A glutamate projected from a strand of the target, a YwbE family protein from Fluviicola, with leucine, isoleucine and valine side chains nearby. A nanobody of 126 residues was modelled against this site. The structures and every effect on binding described here were estimates from structure prediction, with nothing measured.

Target sequence: MKPERKDIKPGMIVLFIQKKHQSSGELTEGIVKSLLTSAPSHPHGIKIMTVDKLVGRVVEIVDSEVD

Starting nanobody: QVQLVESGGGLVQPGGSLRLSCAASGSDFRSSSMGWYRQAPGKQRELVAHIFSKTVAIYADSVKGRFTISRDNAKNTVYLQMNSLKPEDTAVYYCNERPRDVSSVIGNTDPGYGSWGQGTQVTVSS

Computed backbone of the complex, before any changes:
Amino acid sequence: MKPERKDIKPGMIVLFIQKKHQSSGELTEGIVKSLLTSAPSHPHGIKIMTVDKLVGRVVEIVDSEVD
Amino acid sequence: QVQLVESGGGLVQPGGSLRLSCAASGSDFRSSSMGWYRQAPGKQRELVAHIFSKTVAIYADSVKGRFTISRDNAKNTVYLQMNSLKPEDTAVYYCNERPRDVSSVIGNTDPGYGSWGQGTQVTVSS
């Protein structure tokens, strides 16, 4: 089950899938800068932009204890 | 500059266990994403396991259920517990570190992608 919009905040570390990786399922780790869609949920995950300006859909939130 | 030193490799019989350690020194370890990769002779380096947090890790299908990755932030060390070892696990095992402030594709083996250790040999043979 993918994280919902209410669970994602700027500054969180997430695993996300970029558009170019949709068929392969390759994961990218990055820090959320902003949420790009307003819907509370999406089957493929909430669309976000990272602080280094990559775009993708969130599949997992990394625990804050990662450091 | 992050420096990574792997240890714990060796020769072991099929079904045996080993615990690999990767000690990190240099910049802020807590801001880093860590993983284990391996390279068998004649093959390309491949992802074994990657740890994102105490509760979030991913594993290659070939090692799921047998290997466990863990992280001790106080000791700046990542571990790979390898159980039920098979001859096909024979490889040089490498630790990889990447800073979290740059997005990173998981499983990327490019030599310029973060920092890599020197490797530790694991040999599984009867």

Residues are numbered sequentially along each chain, without an antibody numbering scheme. The glutamate, target E29, met binder S33 in CDR1, F52 in CDR2 and R100 in CDR3, and its backbone paired with that of binder S104. Each design was made by mutating the template, the best nanobody so far, and was compared with it.

## Design 1: G107S

Binder G107, in CDR3, had no steady contact with the target. Mutating it to serine left the ranking about the same, so the template stayed. The new hydroxyl hydrogen-bonded to target E26, while binder I106 lost its packing on target L27, perhaps an even trade.

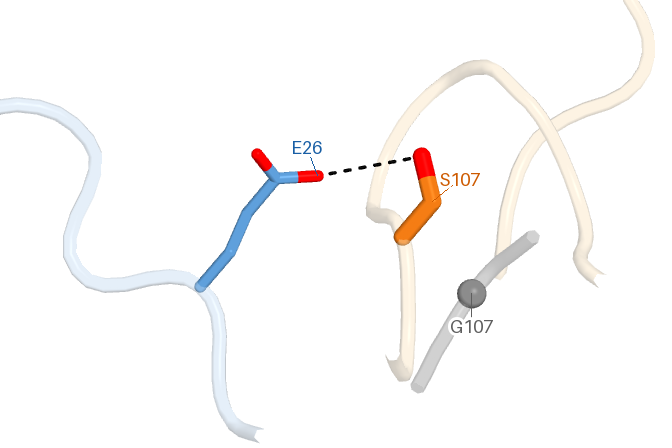
G107S near target E26, with the old side chain in gray, the new one in orange and target residues in blue. Throughout, dashed lines are the polar contacts of just the one model drawn; only those that persist from model to model count as bonds in the text.

## Design 2: V56L

In CDR2, V56 only grazed target L15, E60, I61 and D63. The leucine design scored above the template and replaced it. L56 still made only light contact, now with target V62 instead of D63. A longer hydrophobic side chain may have suited this patch, but the contacts hardly explained the gain.

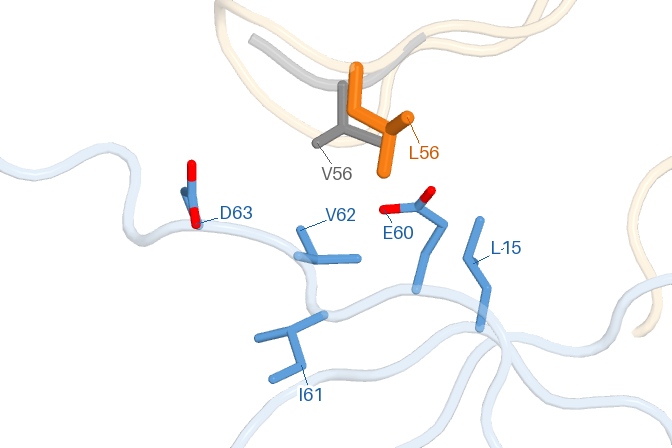
V56L among target L15, E60, I61, V62 and D63.

## Design 3: R100K

Binder R100 packed against target I13 and formed a salt bridge with E29. Lysine brought no clear predicted change and was not kept. It retained the I13 contact but lost the bridge, while binder K54 paired with target D67 and binder I58 reached target L27. The original bridge therefore seemed dispensable.

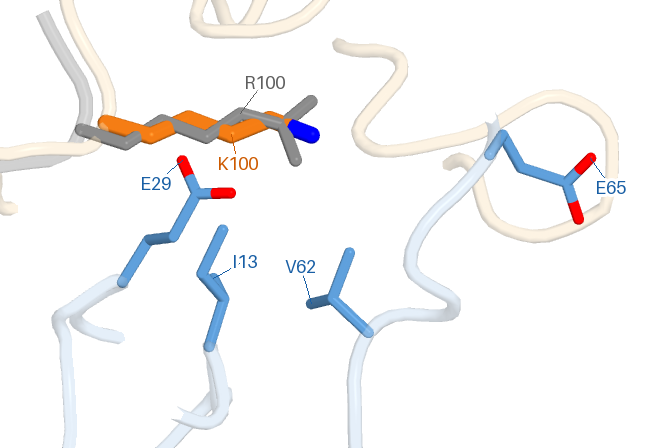
R100K with target I13, E29, V62 and E65.

## Design 4: H50R, F52Y, R100Y

In CDR2, H50 brushed target E29 and F52 lay against L15, E29 and V62; R100 contacted I13 and E29. With all three mutated, the nanobody was predicted to bind worse. Y100 covered target I13, E29 and I31, but R50 found no steady partner and Y52 kept only E29. Losing the hydrophobic contacts at 52 may have outweighed any benefit at 100.

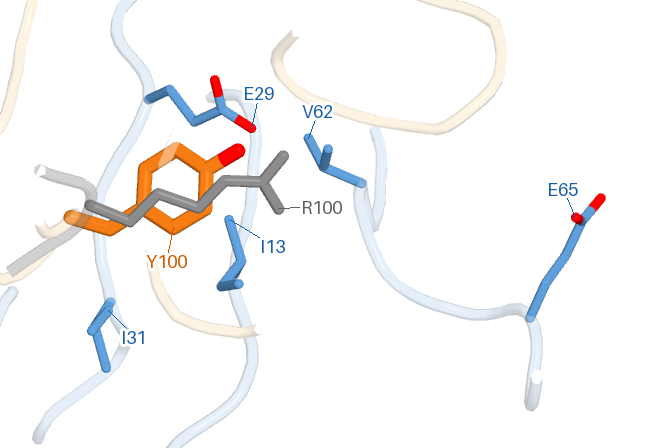
R100Y with target I13, E29, I31, V62 and E65.

## Design 5: R100F

Here R100, with its contact to target I13 and bridge to E29, alone became phenylalanine. This design was expected to be a stronger binder and became the template. The ring packed on target I13, E29 and I31, and binder I58, V105 and I106 also gained packing, although F52 left E29. A flat face spanning the isoleucines and the glutamate's carbon chain was apparently worth more than the charge pair.

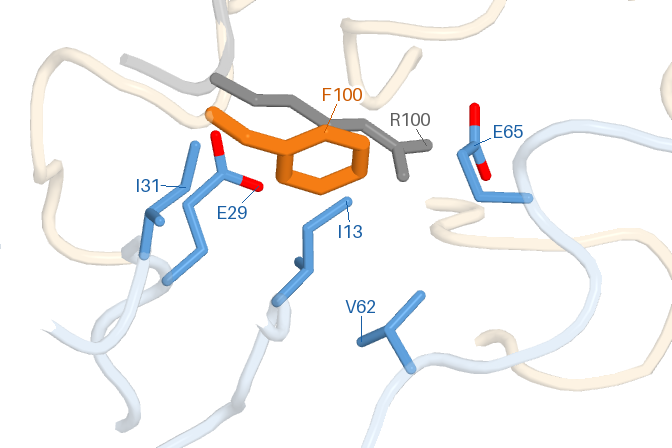
R100F with target I13, E29, I31, V62 and E65.

## Design 6: S33R, S53N, D101N

Binder S33 hydrogen-bonded to target E29, S53 in CDR2 skimmed V62 and D63, and D101 in CDR3 skimmed I31, V51 and D52. Mutating them together gave a large predicted loss. Binder R33 and R98 formed salt bridges with target E29 and N53 rested on D63, but N101 had no steady contact and F100 lost its packing on E29. Crowding around the glutamate may have cost more than the bridges supplied.

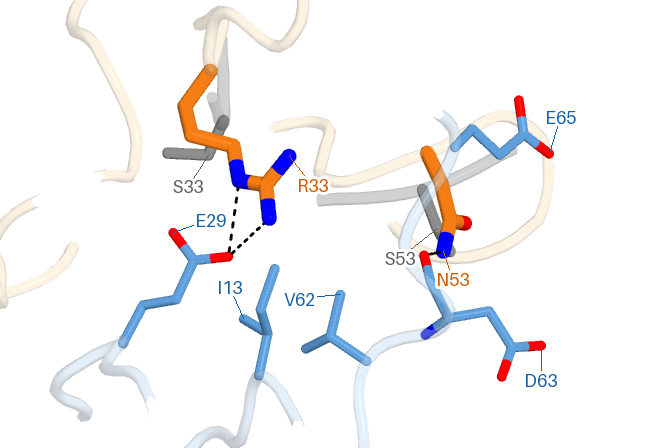
S53N and S33R with target I13, E29, V62, D63 and E65.

## Design 7: D101T

Binder D101, at the fringe of target I31, V51 and D52, became threonine. The design scored level with the template, which was retained. T101 packed on target I31, and binder K54 and the framework residue N73 hydrogen-bonded to target E65. These additions evidently counted for little here.

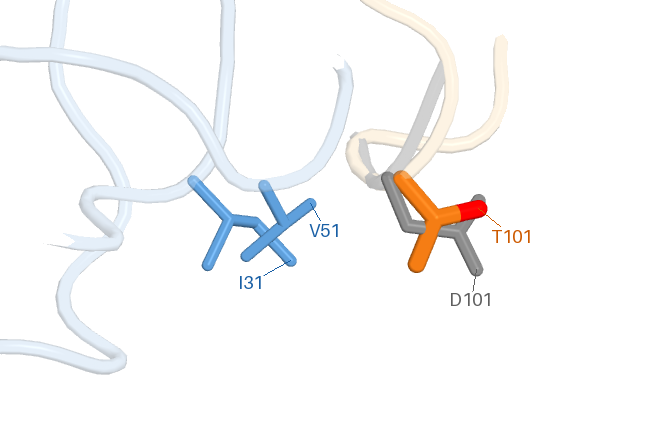
D101T beside target I31 and V51.

## Design 8: F100L

Leucine replaced the ring that covered target I13, E29 and I31. The result ranked far worse. L100 reached only I13, and binder I58, V105 and I106 lost packing as well. Hydrophobicity alone seemed insufficient without the breadth of a ring.

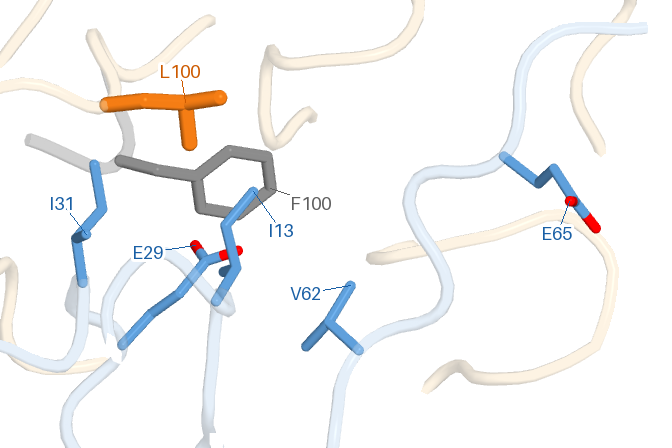
F100L with target I13, E29, I31, V62 and E65.

## Design 9: F52R, F100H, S104Y

Binder F52 rested on target L15 and V62, F100 on I13, E29 and I31, and S104 paired with the E29 backbone. The triple mutant was expected to be a much weaker binder. R52 formed a salt bridge with target E29 but left L15, H100 kept only I31, and Y104 preserved the backbone bond while adding packing on E29. Replacing both phenylalanines with polar residues probably left hydrophobic surface poorly covered.

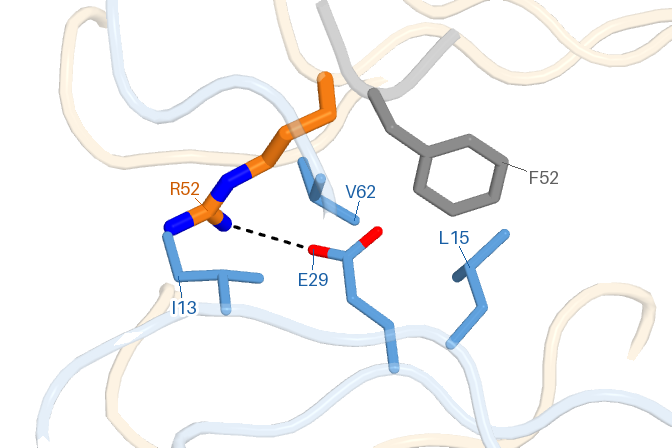
F52R with target I13, L15, E29 and V62.

## Design 10: R30T, S33P, L56P

In CDR1, R30 lightly touched target E65 and D67, and S33 bonded to E29; L56 packed on E60. The design scored far below the template, and no reliable bound arrangement emerged. Proline lacks serine's hydroxyl and constrains the backbone, so either proline could have disturbed the binding surface, though no mutation was tested alone.

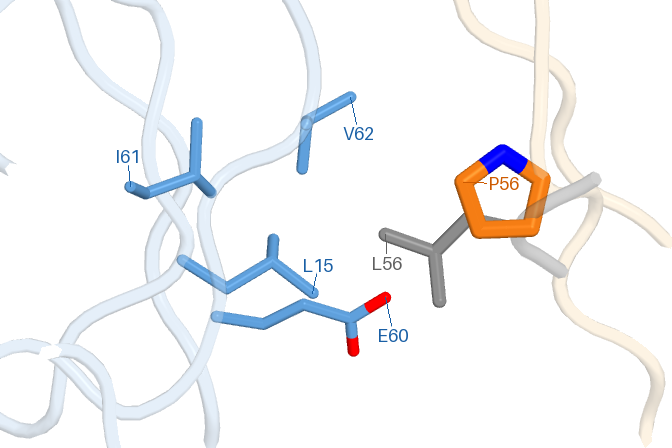
L56P near target L15, E60, I61 and V62.

## Design 11: S32Y, K54R, S104F

Binder S32 in CDR1 had no steady partner, K54 in CDR2 leaned on target D67, and S104 bonded to the E29 backbone. The combination produced a predicted loss. Y32 remained unengaged, R54 formed a salt bridge with target E65, and F104 kept the backbone bond and packed on E29. Binder V105 lost its contact with target E26, but the contacts gave no clear cause.

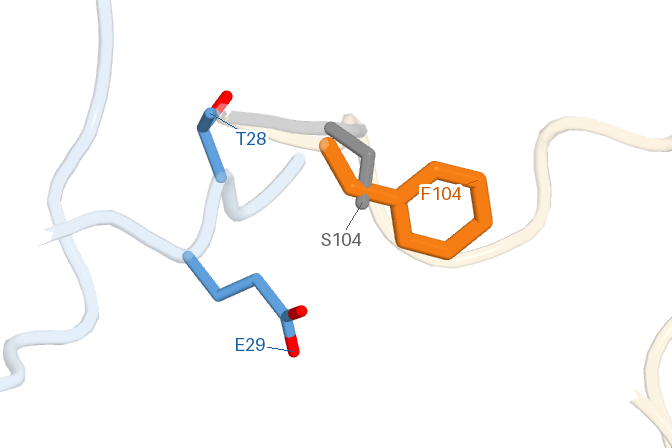
S104F beside target T28 and E29.

## Design 12: I106W

Binder I106, in CDR3, paired with the backbone of target L27 and packed on L27 and E29. With tryptophan there, the nanobody was predicted to bind much worse and could not be placed with confidence. The bulky indole probably did not fit where the two backbones ran so close.

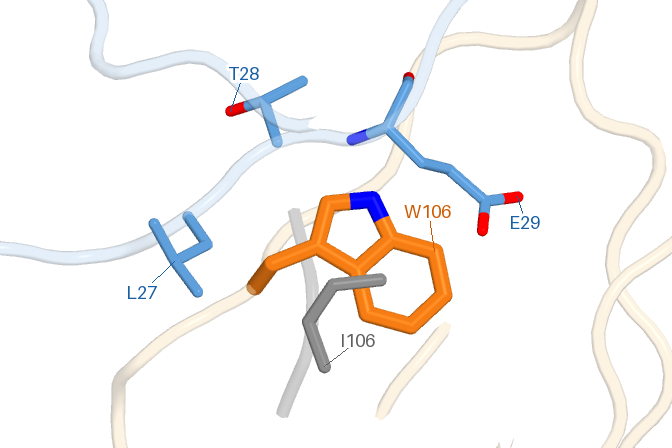
I106W, laid onto the template's pose, with target L27, T28 and E29.

## Design 13: S33H

Histidine replaced the serine that hydrogen-bonded to target E29. The predicted loss was large. H33 kept a hydrogen bond and added packing on E29, yet binder F100 lost contact with that glutamate, and binder I58 and V105 lost packing too. The same losses had accompanied arginine here, suggesting that position 33 had room only for a small side chain.

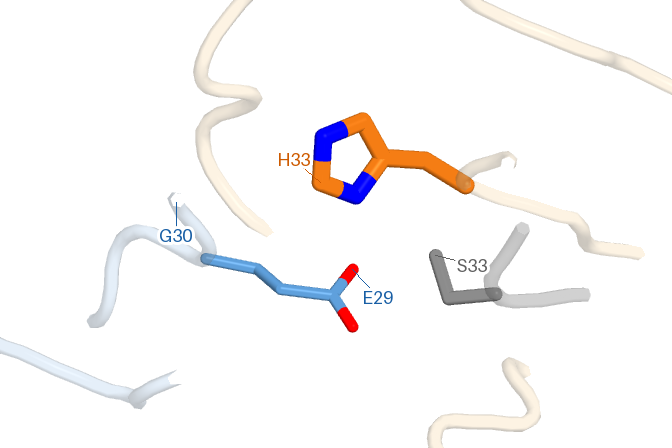
S33H next to target E29 and G30.

## Design 14: I58L

In CDR2, I58 packed against target L27. Its isomer leucine ranked about equally and was not adopted. L58 held the same contact, while binder S53 and K54 reached target E65. This spot seemed to accept either hydrophobic shape.

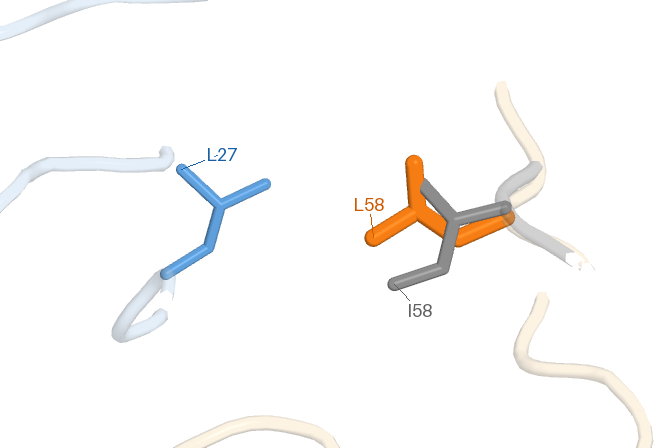
I58L against target L27.

## Design 15: S31F, F52D, S104D

Binder S31 in CDR1 had no steady contact, F52 covered target L15 and V62, and S104 paired with the E29 backbone. This design ranked far worse, and its position on the target was uncertain. The aspartates would have brought negative charge close to target E29 while removing a hydrophobic ring, a plausible but untested explanation.

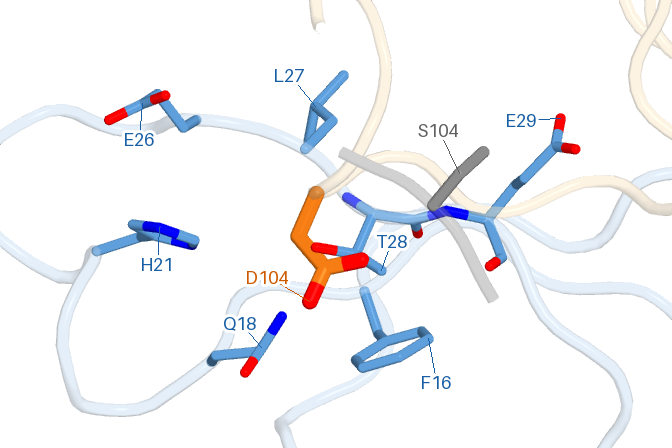
S104D, laid onto the template's pose, with target F16, Q18, H21 and E26 through E29.

## Design 16: D101T, V105T, G107S

Within CDR3, D101 grazed target I31, V51 and D52, V105 packed on H21 and E26, and G107 had no steady partner. Together the mutations gave a predicted gain, and all three entered the template. T101 packed on target I31, S107 brushed E26, and T105 kept valine's contacts while hydrogen-bonding to T28. Binder N73 reached target E65, although binder I58 and I106 lost packing on L27.

Threonine resembles valine in shape but offers a hydroxyl, which may have helped. Still, V105T was never isolated, and the other mutations, each neutral in an earlier design, could have contributed in combination.

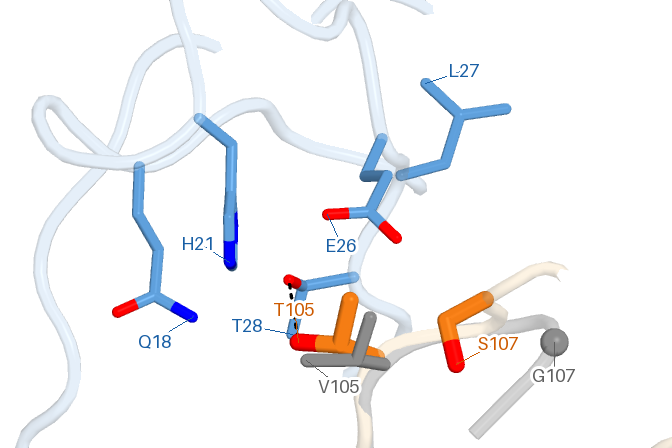
V105T and G107S with target Q18, H21, E26, L27 and T28.

## Design 17: R30S, S103G, N108P

Binder R30 now packed on target E65 and formed a salt bridge with D67. In CDR3, S103 hydrogen-bonded to target D52 and the E29 backbone and packed on L54, while N108 skimmed E26. The mutant scored far below the template. S30 and P108 had no steady contacts, G103 kept only a backbone bond to target E29, and binder S33 lost its bond to E29. Any of the mutations might have been responsible.

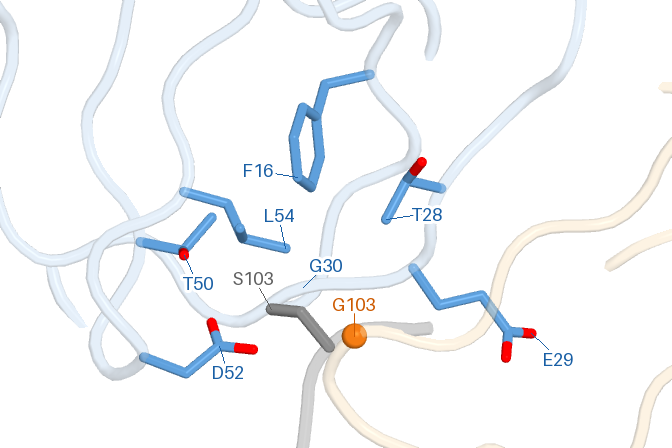
S103G with target F16, T28, E29, G30, T50, D52 and L54.

## Design 18: F52L, F100Q, V102F

Binder F52 lay on target L15, E29 and V62, F100 on I13, E29 and I31, and V102 in CDR3 just reached D52. A much weaker binder was predicted, with no dependable bound structure. Removing both rings around target E29 was a likely cause, although the added bulk at 102 could also have interfered.

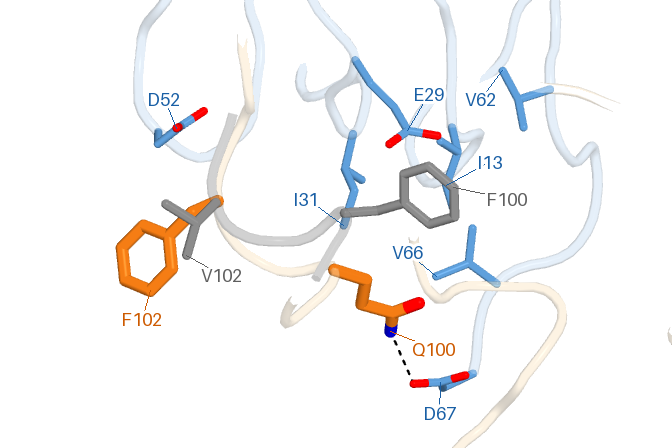
F100Q and V102F with target I13, E29, I31, D52, V62, V66 and D67.

## Design 19: N108P

Binder N108, in slight contact with target E26, was mutated alone. Proline ranked far worse and made no steady contact. So small a change in contacts hardly explained the result; proline more likely restricted the shape of CDR3. This mutation could thus have accounted for the loss in design 17, leaving the costs of R30S and S103G unknown.

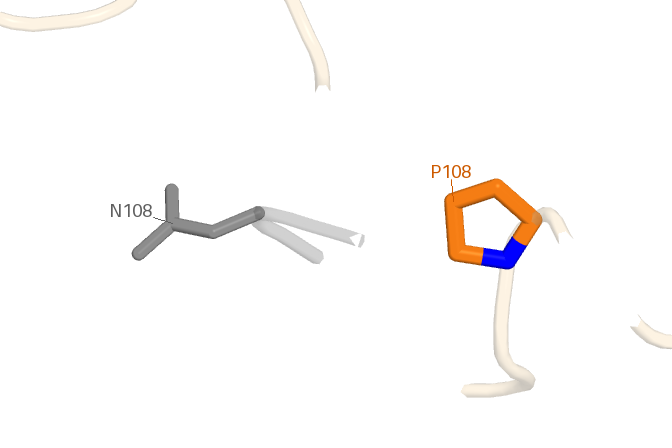
N108P, with the old binder laid onto the new pose and no target residue close enough to draw.

## What the predictions favored

Design 16 was the best overall, carrying V56L, R100F, D101T, V105T and G107S. It ranked far better than the starting nanobody, and its interface was predicted with confidence.

Final nanobody: QVQLVESGGGLVQPGGSLRLSCAASGSDFRSSSMGWYRQAPGKQRELVAHIFSKTLAIYADSVKGRFTISRDNAKNTVYLQMNSLKPEDTAVYYCNERPFTVSSTISNTDPGYGSWGQGTQVTVSS

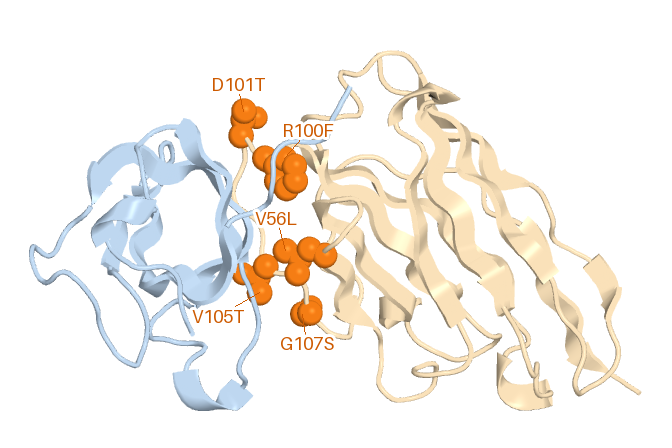
The final complex, with the target in pale blue, the binder in pale orange and side chains differing from the start as orange spheres.

The predictions favored surrounding target E29 with hydrophobic rings and a small hydrogen-bonding partner. Binder position 100 did best with phenylalanine across target I13, E29 and I31, and position 33 with serine. Binder F52 and L56 covered target L15 and V62, although F52 was only ever mutated alongside other residues.

In CDR3, the favored design paired the backbones of binder S104 and I106 with target E29 and L27. Compact hydroxyl-bearing residues filled out this stretch, with binder T101 on target I31, S103 bonded to D52 and T105 bonded to T28. Binder R30, K54 and N73 met the acidic tail at target E65 and D67.

The predictions argued against bulk at binder position 33, tryptophan at 106, leucine in place of the ring at 100 and proline at 108. Designs that added salt bridges to target E29 at the expense of nearby packing also fared poorly, so a close fit around the glutamate appeared to matter more than matching its charge.